Mutating an antibody Fv against Mlr4654

Target, the Mlr4654 protein from Hyphomicrobiales (possibly one domain of it): MPISYSLPAKRRAAAFIVSAMAGLFAGQALADDVTFIMKNSHENAVEVELYSQDRKHVWPGGNEVYYLDDGDSKQIKLSCQQGETICYGAWVSGDKQTYWGTGPNNKDSCEDCCYTCEGGETEEINLVE

Starting Fv: VH: QVQLVQSGAEVKKPGASVKVSCKGSGYTLTRGIMHWVRQAPGQRLEWIGEIRYFFDIRKYNQKFKGRVTLTVDISASTAYMELSSLRSEDTAVYYCARFNNKDQPSIWGQGTLVTVSS VL: DVVMTQSPLSLPVTPGEPASISCRSSQSLSKGNGDRRVNWYLQKPGQSPQLLIYGVSKRASGVPDRFSGSGSGTDFTLKISRVEAEDVGVYYCMQSFGDPRTFGQGTKVEIK

The predicted pose of the binder on its target:
Amino acid sequence: MPISYSLPAKRRAAAFIVSAMAGLFAGQALADDVTFIMKNSHENAVEVELYSQDRKHVWPGGNEVYYLDDGDSKQIKLSCQQGETICYGAWVSGDKQTYWGTGPNNKDSCEDCCYTCEGGETEEINLVE
Amino acid sequence: QVQLVQSGAEVKKPGASVKVSCKGSGYTLTRGIMHWVRQAPGQRLEWIGEIRYFFDIRKYNQKFKGRVTLTVDISASTAYMELSSLRSEDTAVYYCARFNNKDQPSIWGQGTLVTVSS
Amino acid sequence: DVVMTQSPLSLPVTPGEPASISCRSSQSLSKGNGDRRVNWYLQKPGQSPQLLIYGVSKRASGVPDRFSGSGSGTDFTLKISRVEAEDVGVYYCMQSFGDPRTFGQGTKVEIK
Repeated sequence: MPISYSLPAKRRAAAFIVSAMAGLFAGQALADDVTFIMKNSHENAVEVELYSQDRKHVWPGGNEVYYLDDGDSKQIKLSCQQGETICYGAWVSGDKQTYWGTGPNNKDSCEDCCYTCEGGETEEINLVE
Repeated sequence: QVQLVQSGAEVKKPGASVKVSCKGSGYTLTRGIMHWVRQAPGQRLEWIGEIRYFFDIRKYNQKFKGRVTLTVDISASTAYMELSSLRSEDTAVYYCARFNNKDQPSIWGQGTLVTVSS
Repeated sequence: DVVMTQSPLSLPVTPGEPASISCRSSQSLSKGNGDRRVNWYLQKPGQSPQLLIYGVSKRASGVPDRFSGSGSGTDFTLKISRVEAEDVGVYYCMQSFGDPRTFGQGTKVEIK
């Protein structure tokens, strides 16, 4: 039996979709955001990417990564489409065999590393040994 | 509302192939990860593999390596699992499923019974 | 393959009382956030499985507070603080730490 739930509507997201594009904004997905709160409690530096599950999109993109030294915390705010599912992948810098979430290049599926783009912040995602 | 509807029961002989379909409604087929799981009578659930369509990624349980193929036909909104060289121990109910993130419900197809008998 | 072993395999319960199901892995599930890679599923009679708990201890959306998960290393537990009639069915743990994903044998919970 499926478990049903509903997501609250965000009026702020509707306001942001009005901002800029002359002539072609009709039919576009509503813009929203989500902030990933990431902490590296591993002894080595960690590299992070975020992957959309609903389109071919990676944050930060351009073959870049978010970089967290040992002990670092980052708030990573993503501009995304409202309702979009976004999963994190994280790995030890220089050692992609030690990883969290999806791992590098969205390689592994995980149920506990994915969040909905609906405004607000994730819980602290603590990358521990 | 998203649902997964699978093809009907099949009876096959050993050595044949079966292709189970899983038709999505809404956004289920191209988004997220589609998993396939089976359950033989009286046995535990067994993971077959997964497909992540947008990333062209397929992972298979090595128990089925070389015998299973996962595909998606976008125009038909349908995912497929094909299992070849069938054996009697492949008799099972086969499920397609979208395992969930924190904010979305899990969605499983109703199951497809495949019976392999000589 | 990682073998997941459930105990008990059959669990008759009295409504209103607590229930506990154990799942033990054949190897430690520790790597990065490895303890967060055990899920629990319920297959109610005549239905497809449904996710209850993910990441060892996190309830899936819409799952009642009476369900909780815990554990680390090789030992994992699902608890139902107060069993209700609608909780009958077969409960499975699953690990996704190792390749392939593997399920426990199932624990059949039924009202006595």

Every structure and binding outcome here was computed, and none was measured. HC and LC mark the antibody's heavy and light chains, each numbered sequentially rather than by an antibody scheme.

The site centred on the target's loop from N106 to C113, which carries the acids D108, E111 and D112. In the starting model, LC R37 and HC K59 paired with target D108, LC R101 paired with target E111, and HC E50 hydrogen-bonded to target S109. Around this centre, CDR-H1 and CDR-H2 met target S52 to K56, CDR-H3 lay against target C114 to T116, and CDR-L1 reached target Y99 to G101.

1. For HC R52N/K102P/Q104T with LC S30V, predicted affinity fell sharply relative to the start. HC R52 had hydrogen-bonded to the backbone of target N106 and K107, while HC K102 had engaged target Y115 and formed a salt bridge with E123. The other two positions had little or no contact. The variant could not be placed reliably, so losing those long, basic side chains is only a likely explanation.

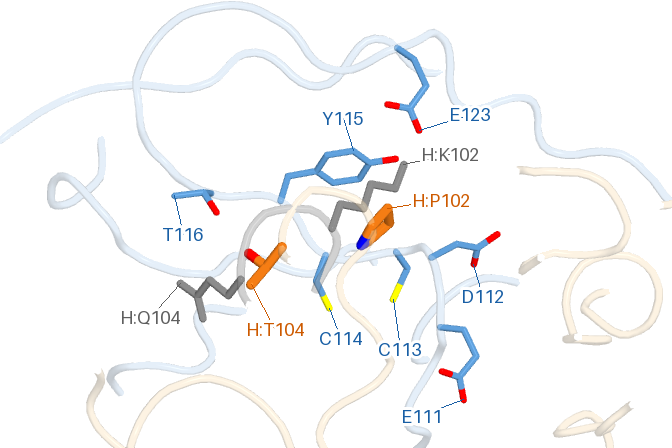
HC K102P/Q104T near target Y115, T116 and E123, with old side chains gray, new ones orange and target residues blue. Dashes in these pictures mark polar contacts in a single prediction; the description keeps to bonds found in a majority of the models.

2. Next came HC E50D/F54Y with LC K31E/N33Y, and computed affinity worsened greatly. All four original residues had touched the target, at S109, D54 to K56, Y99 and W100 respectively. No trustworthy complex emerged. Aspartate may have been too short to reach target S109, and a new glutamate may have suited this acidic site poorly, but neither was tested alone.

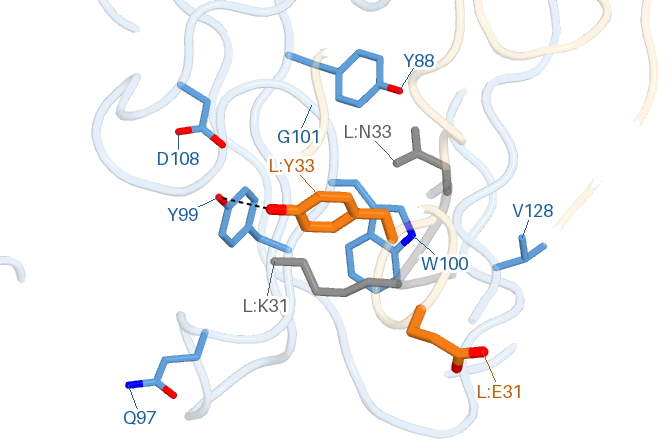
LC K31E/N33Y beside target Q97, Y99 and W100.

3. With HC K59F/F99Y and LC K31Q/R101K, modelled binding deteriorated badly versus the best design so far, still the start. Phenylalanine could not keep HC K59's salt bridge to target D108. Lysine kept the charge of LC R101 but lacked the branched head that can span partners such as target S109 and E111. The binding geometry was uncertain, and the other mutations may also have mattered.

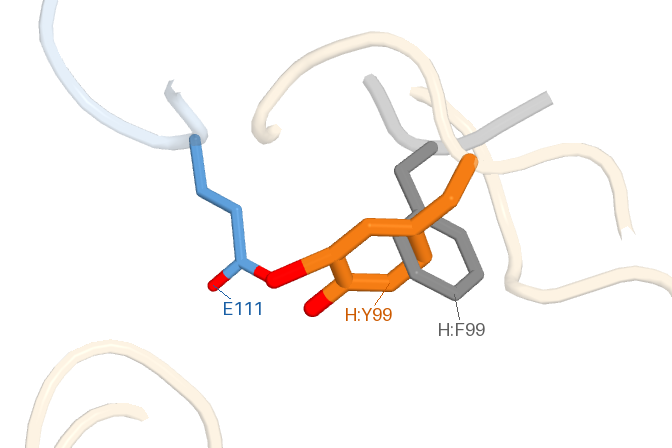
HC F99Y beside target E111.

4. Judged against the start, HC I33H/R52W/P105W with LC R36K had a much looser predicted hold. HC I33 had rested against target S109, close to the backbone bonds from HC R52, whereas HC P105 and LC R36 had contributed little contact. Rings at HC 33 and 52 may have crowded the central loop, though there was no dependable structure to check.

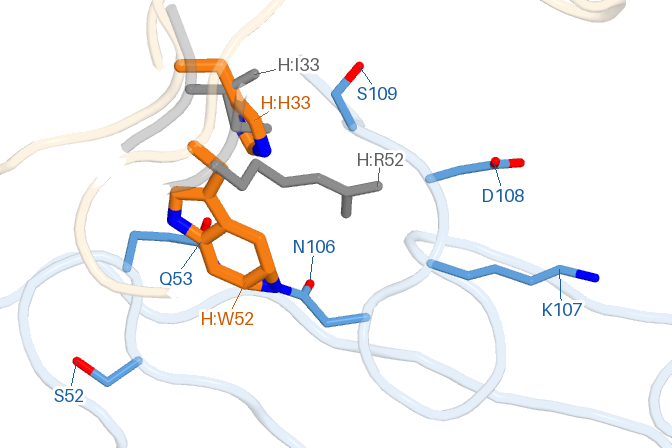
HC I33H/R52W near target N106, K107, D108 and S109.

5. When HC D103V/Q104F was introduced, the predicted complex was about as tight as before. HC D103 had hydrogen-bonded to target T116 while sitting near the like charge of E118. Valine gave up both and lay against target T85, C114 and Y115, while HC F104 found no lasting partner. Elsewhere, HC K102 gained a salt bridge to target D112. Gains and losses apparently cancelled, and the pair was not kept.

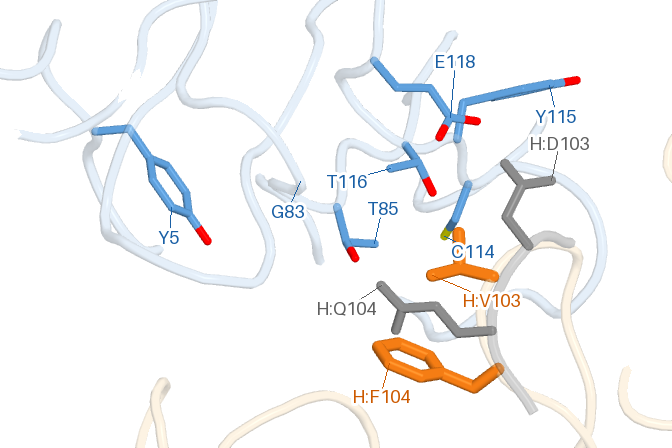
HC D103V/Q104F near target T85, C114, Y115, T116 and E118.

6. For HC E50Q/Q104V, expected affinity fell steeply, and the model settled on no clear arrangement. HC Q104 had only grazed the target and had been replaced without net harm in design 5. That casts suspicion on losing HC E50, whose charge may help position its hydrogen bond to target S109, although valine's effect was not isolated.

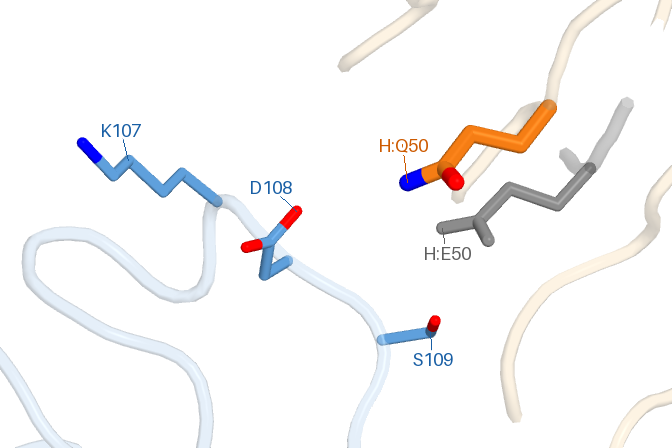
HC E50Q near target K107, D108 and S109.

7. HC R52F was tried alone, and predicted affinity worsened. The new ring could not be located with confidence, but phenylalanine cannot donate the hydrogen bonds that arginine made to the backbone of target N106 and K107. A need for a long, flexible donor would also fit the asparagine and tryptophan variants.

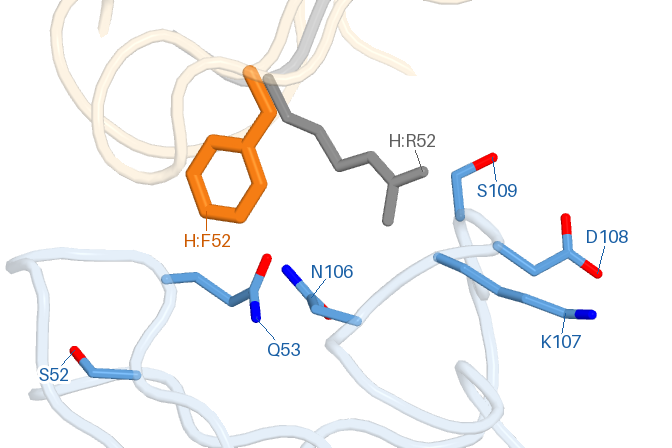
HC R52F near target N106 and K107.

8. With HC G32S and LC G32R, computed binding held steady. HC G32 had shared a backbone hydrogen bond with target Q53, whereas serine merely brushed Q53 and D54. LC R32 only skimmed target Q97, T98 and E129. Neither added side chain found a firm partner, and despite some shifted contacts elsewhere, the start remained the best design so far.

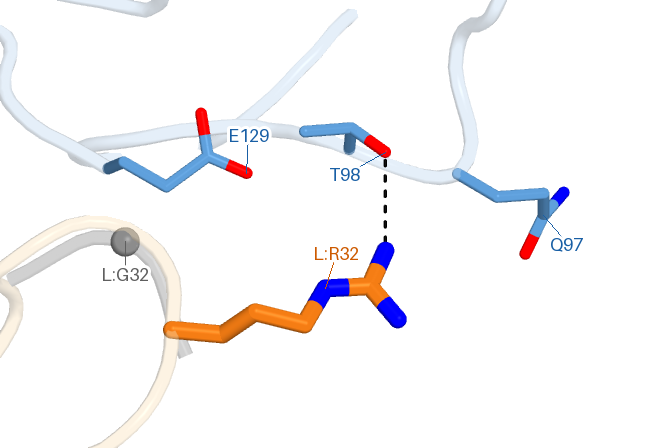
LC G32R near target Q97, T98 and E129, with the old binder laid onto the new pose.

9. Against the start, the modelled grip of HC E50Y/D103L/P105W with LC N33F was far looser. HC E50 and D103 had hydrogen-bonded to target S109 and T116, and LC N33 had leaned on target W100. No credible pose showed whether the new rings packed. Aspartate, glutamine and tyrosine at HC 50 had now all accompanied large losses, suggesting a preference for glutamate, though always alongside other mutations.

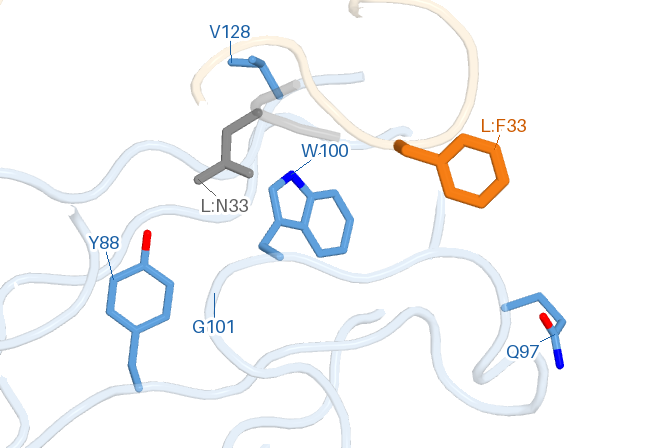
LC N33F near target Y88, W100 and V128, with the variant laid onto the earlier design's pose.

10. When HC F99N and LC R101L were introduced, the complex was predicted to be much weaker. Both original residues had met target E111, one by packing and the other by a salt bridge, and LC R101 had also bonded to target S109. The new contacts were unresolved, but leucine can supply neither polar interaction, and asparagine offers less packing surface than phenylalanine.

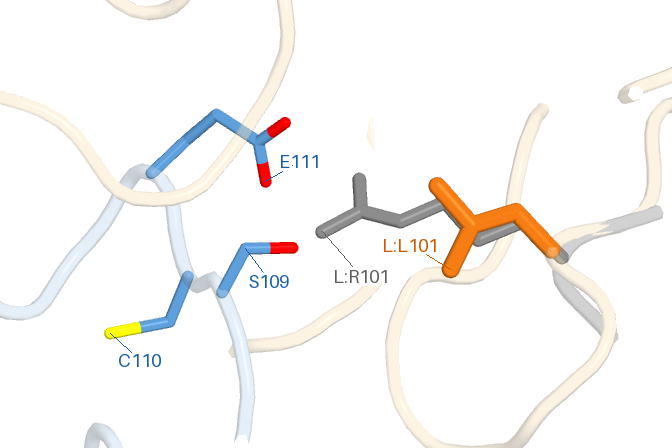
LC R101L near target S109, C110 and E111, with the variant laid onto the earlier design's pose.

11. For LC K31N, predicted affinity stayed level. Lysine had lain against target Y99, and the shorter asparagine scarcely reached T98 and Y99, while LC R37 picked up contact with target C110. The lysine's packing therefore seemed dispensable. The mutation was not carried forward.

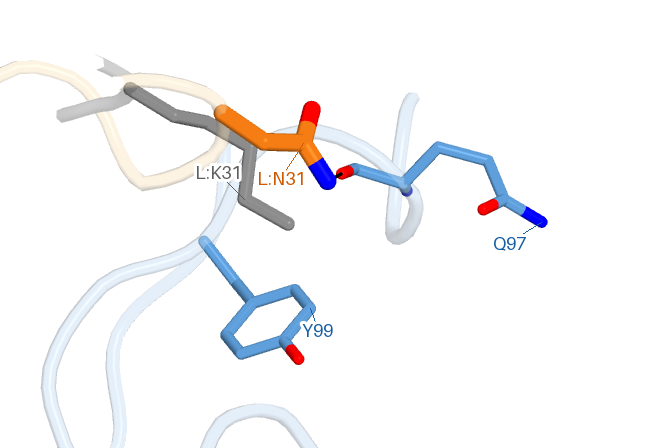
LC K31N beside target Q97 and Y99.

12. LC D99Y followed, and computed affinity improved. The CDR-L3 aspartate had made no consistent contact. Tyrosine packed against target D108 and hydrogen-bonded to both the backbone and side chain of S109. LC R101 switched its salt bridge from target E111 to D108, and HC R52 gained packing on target S109. The added reach, and removing an acid near an acidic loop, plausibly both helped. This became the best design so far.

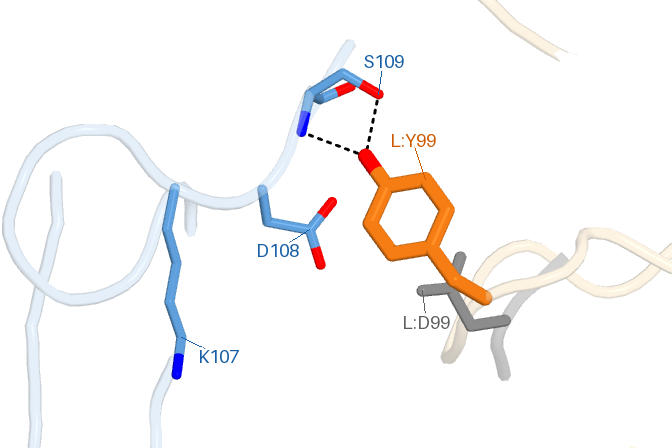
LC D99Y near target K107, D108 and S109.

13. With HC F55N and LC R37L/F97V/R101Q added, modelled binding deteriorated severely versus design 12. Both LC arginines had formed salt bridges with target D108, and LC R37 had also bonded to the backbone of target G101. HC F55 had rested on target Q53, while LC F97 had been marginal. The variant's placement was unreliable, but removing both arginines from D108 is the most plausible cause.

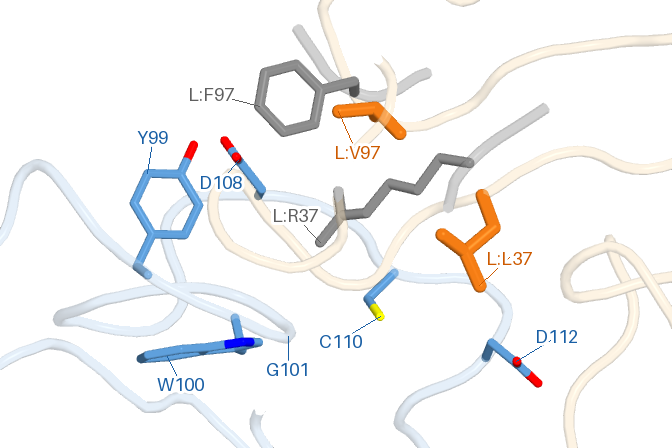
LC R37L/F97V near target Y99, G101, D108 and C110.

14. Judged against design 12, HC F54V/F55W had a far firmer predicted hold. Valine kept phenylalanine's contacts with target D54, R55 and K56. Where HC F55 had touched target Q53, tryptophan spread across Y51, K56, H57 and V58 and hydrogen-bonded to the backbone of S52. Its broad ring and NH donor offer a natural explanation, though valine may have made room for it. Both mutations were carried forward.

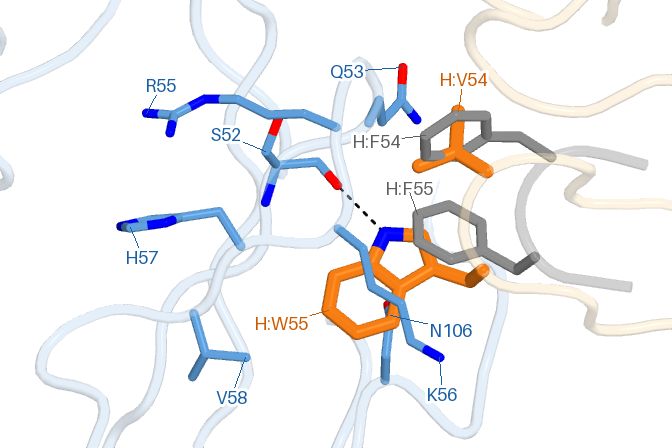
HC F54V/F55W near target S52, R55, K56, H57 and V58.

15. When HC I33A/N100P and LC S30K/K31R were introduced into design 14, the predicted complex was tighter. LC K31 had by then lost steady contact, whereas arginine lay along target Q97, T98 and Y99 and hydrogen-bonded to Y99. Proline at HC 100 traded a backbone hydrogen bond to target E111 for packing against it. HC A33 gave up most of isoleucine's contact, and LC 30 stayed unengaged. All four were kept, and none can be credited separately.

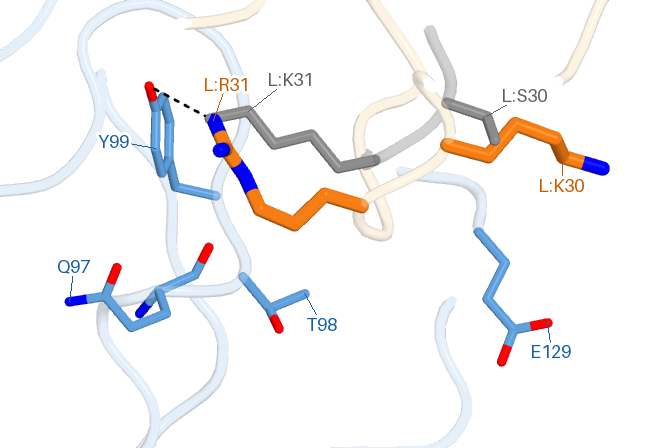
LC S30K/K31R near target Q97, T98, Y99 and E129.

Design 15 was the best overall, with predicted binding far better than the start and a confidently modelled interface. It carried HC I33A/F54V/F55W/N100P and LC S30K/K31R/D99Y.

Final Fv: VH: QVQLVQSGAEVKKPGASVKVSCKGSGYTLTRGAMHWVRQAPGQRLEWIGEIRYVWDIRKYNQKFKGRVTLTVDISASTAYMELSSLRSEDTAVYYCARFPNKDQPSIWGQGTLVTVSS VL: DVVMTQSPLSLPVTPGEPASISCRSSQSLKRGNGDRRVNWYLQKPGQSPQLLIYGVSKRASGVPDRFSGSGSGTDFTLKISRVEAEDVGVYYCMQSFGYPRTFGQGTKVEIK

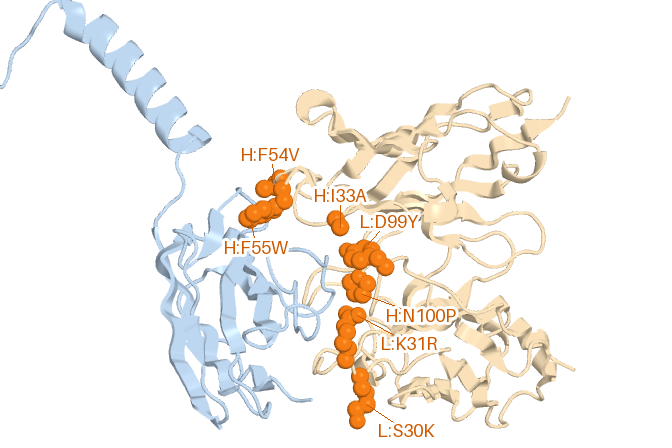
The whole final complex, with the target pale blue, the binder pale orange and side chains that differ from the start as orange spheres.

The predictions favor a binder that meets the target's acidic central loop with arginines and well-placed hydrogen bonds. That means LC R37 and R101 at target D108, HC R52 at the backbone of target N106 and K107, and HC E50 and LC Y99 at target S109. HC F99 covers target E111, and HC K102 reaches target Y115 and E123. Of these, only HC R52 and LC Y99 were supported by single mutations.

On the flanks, the models favor tryptophan at HC 55 beside a compact valine at HC 54, covering the target's Y51 to V58 stretch, and more tentatively arginine at LC 31 against target Y99. HC 32, 103 and 104 and LC 32 tolerated some changes without predicted gain. The changes to avoid are those that replace the central arginines or HC E50, since even conservative swaps there appeared only in designs predicted to bind much more weakly.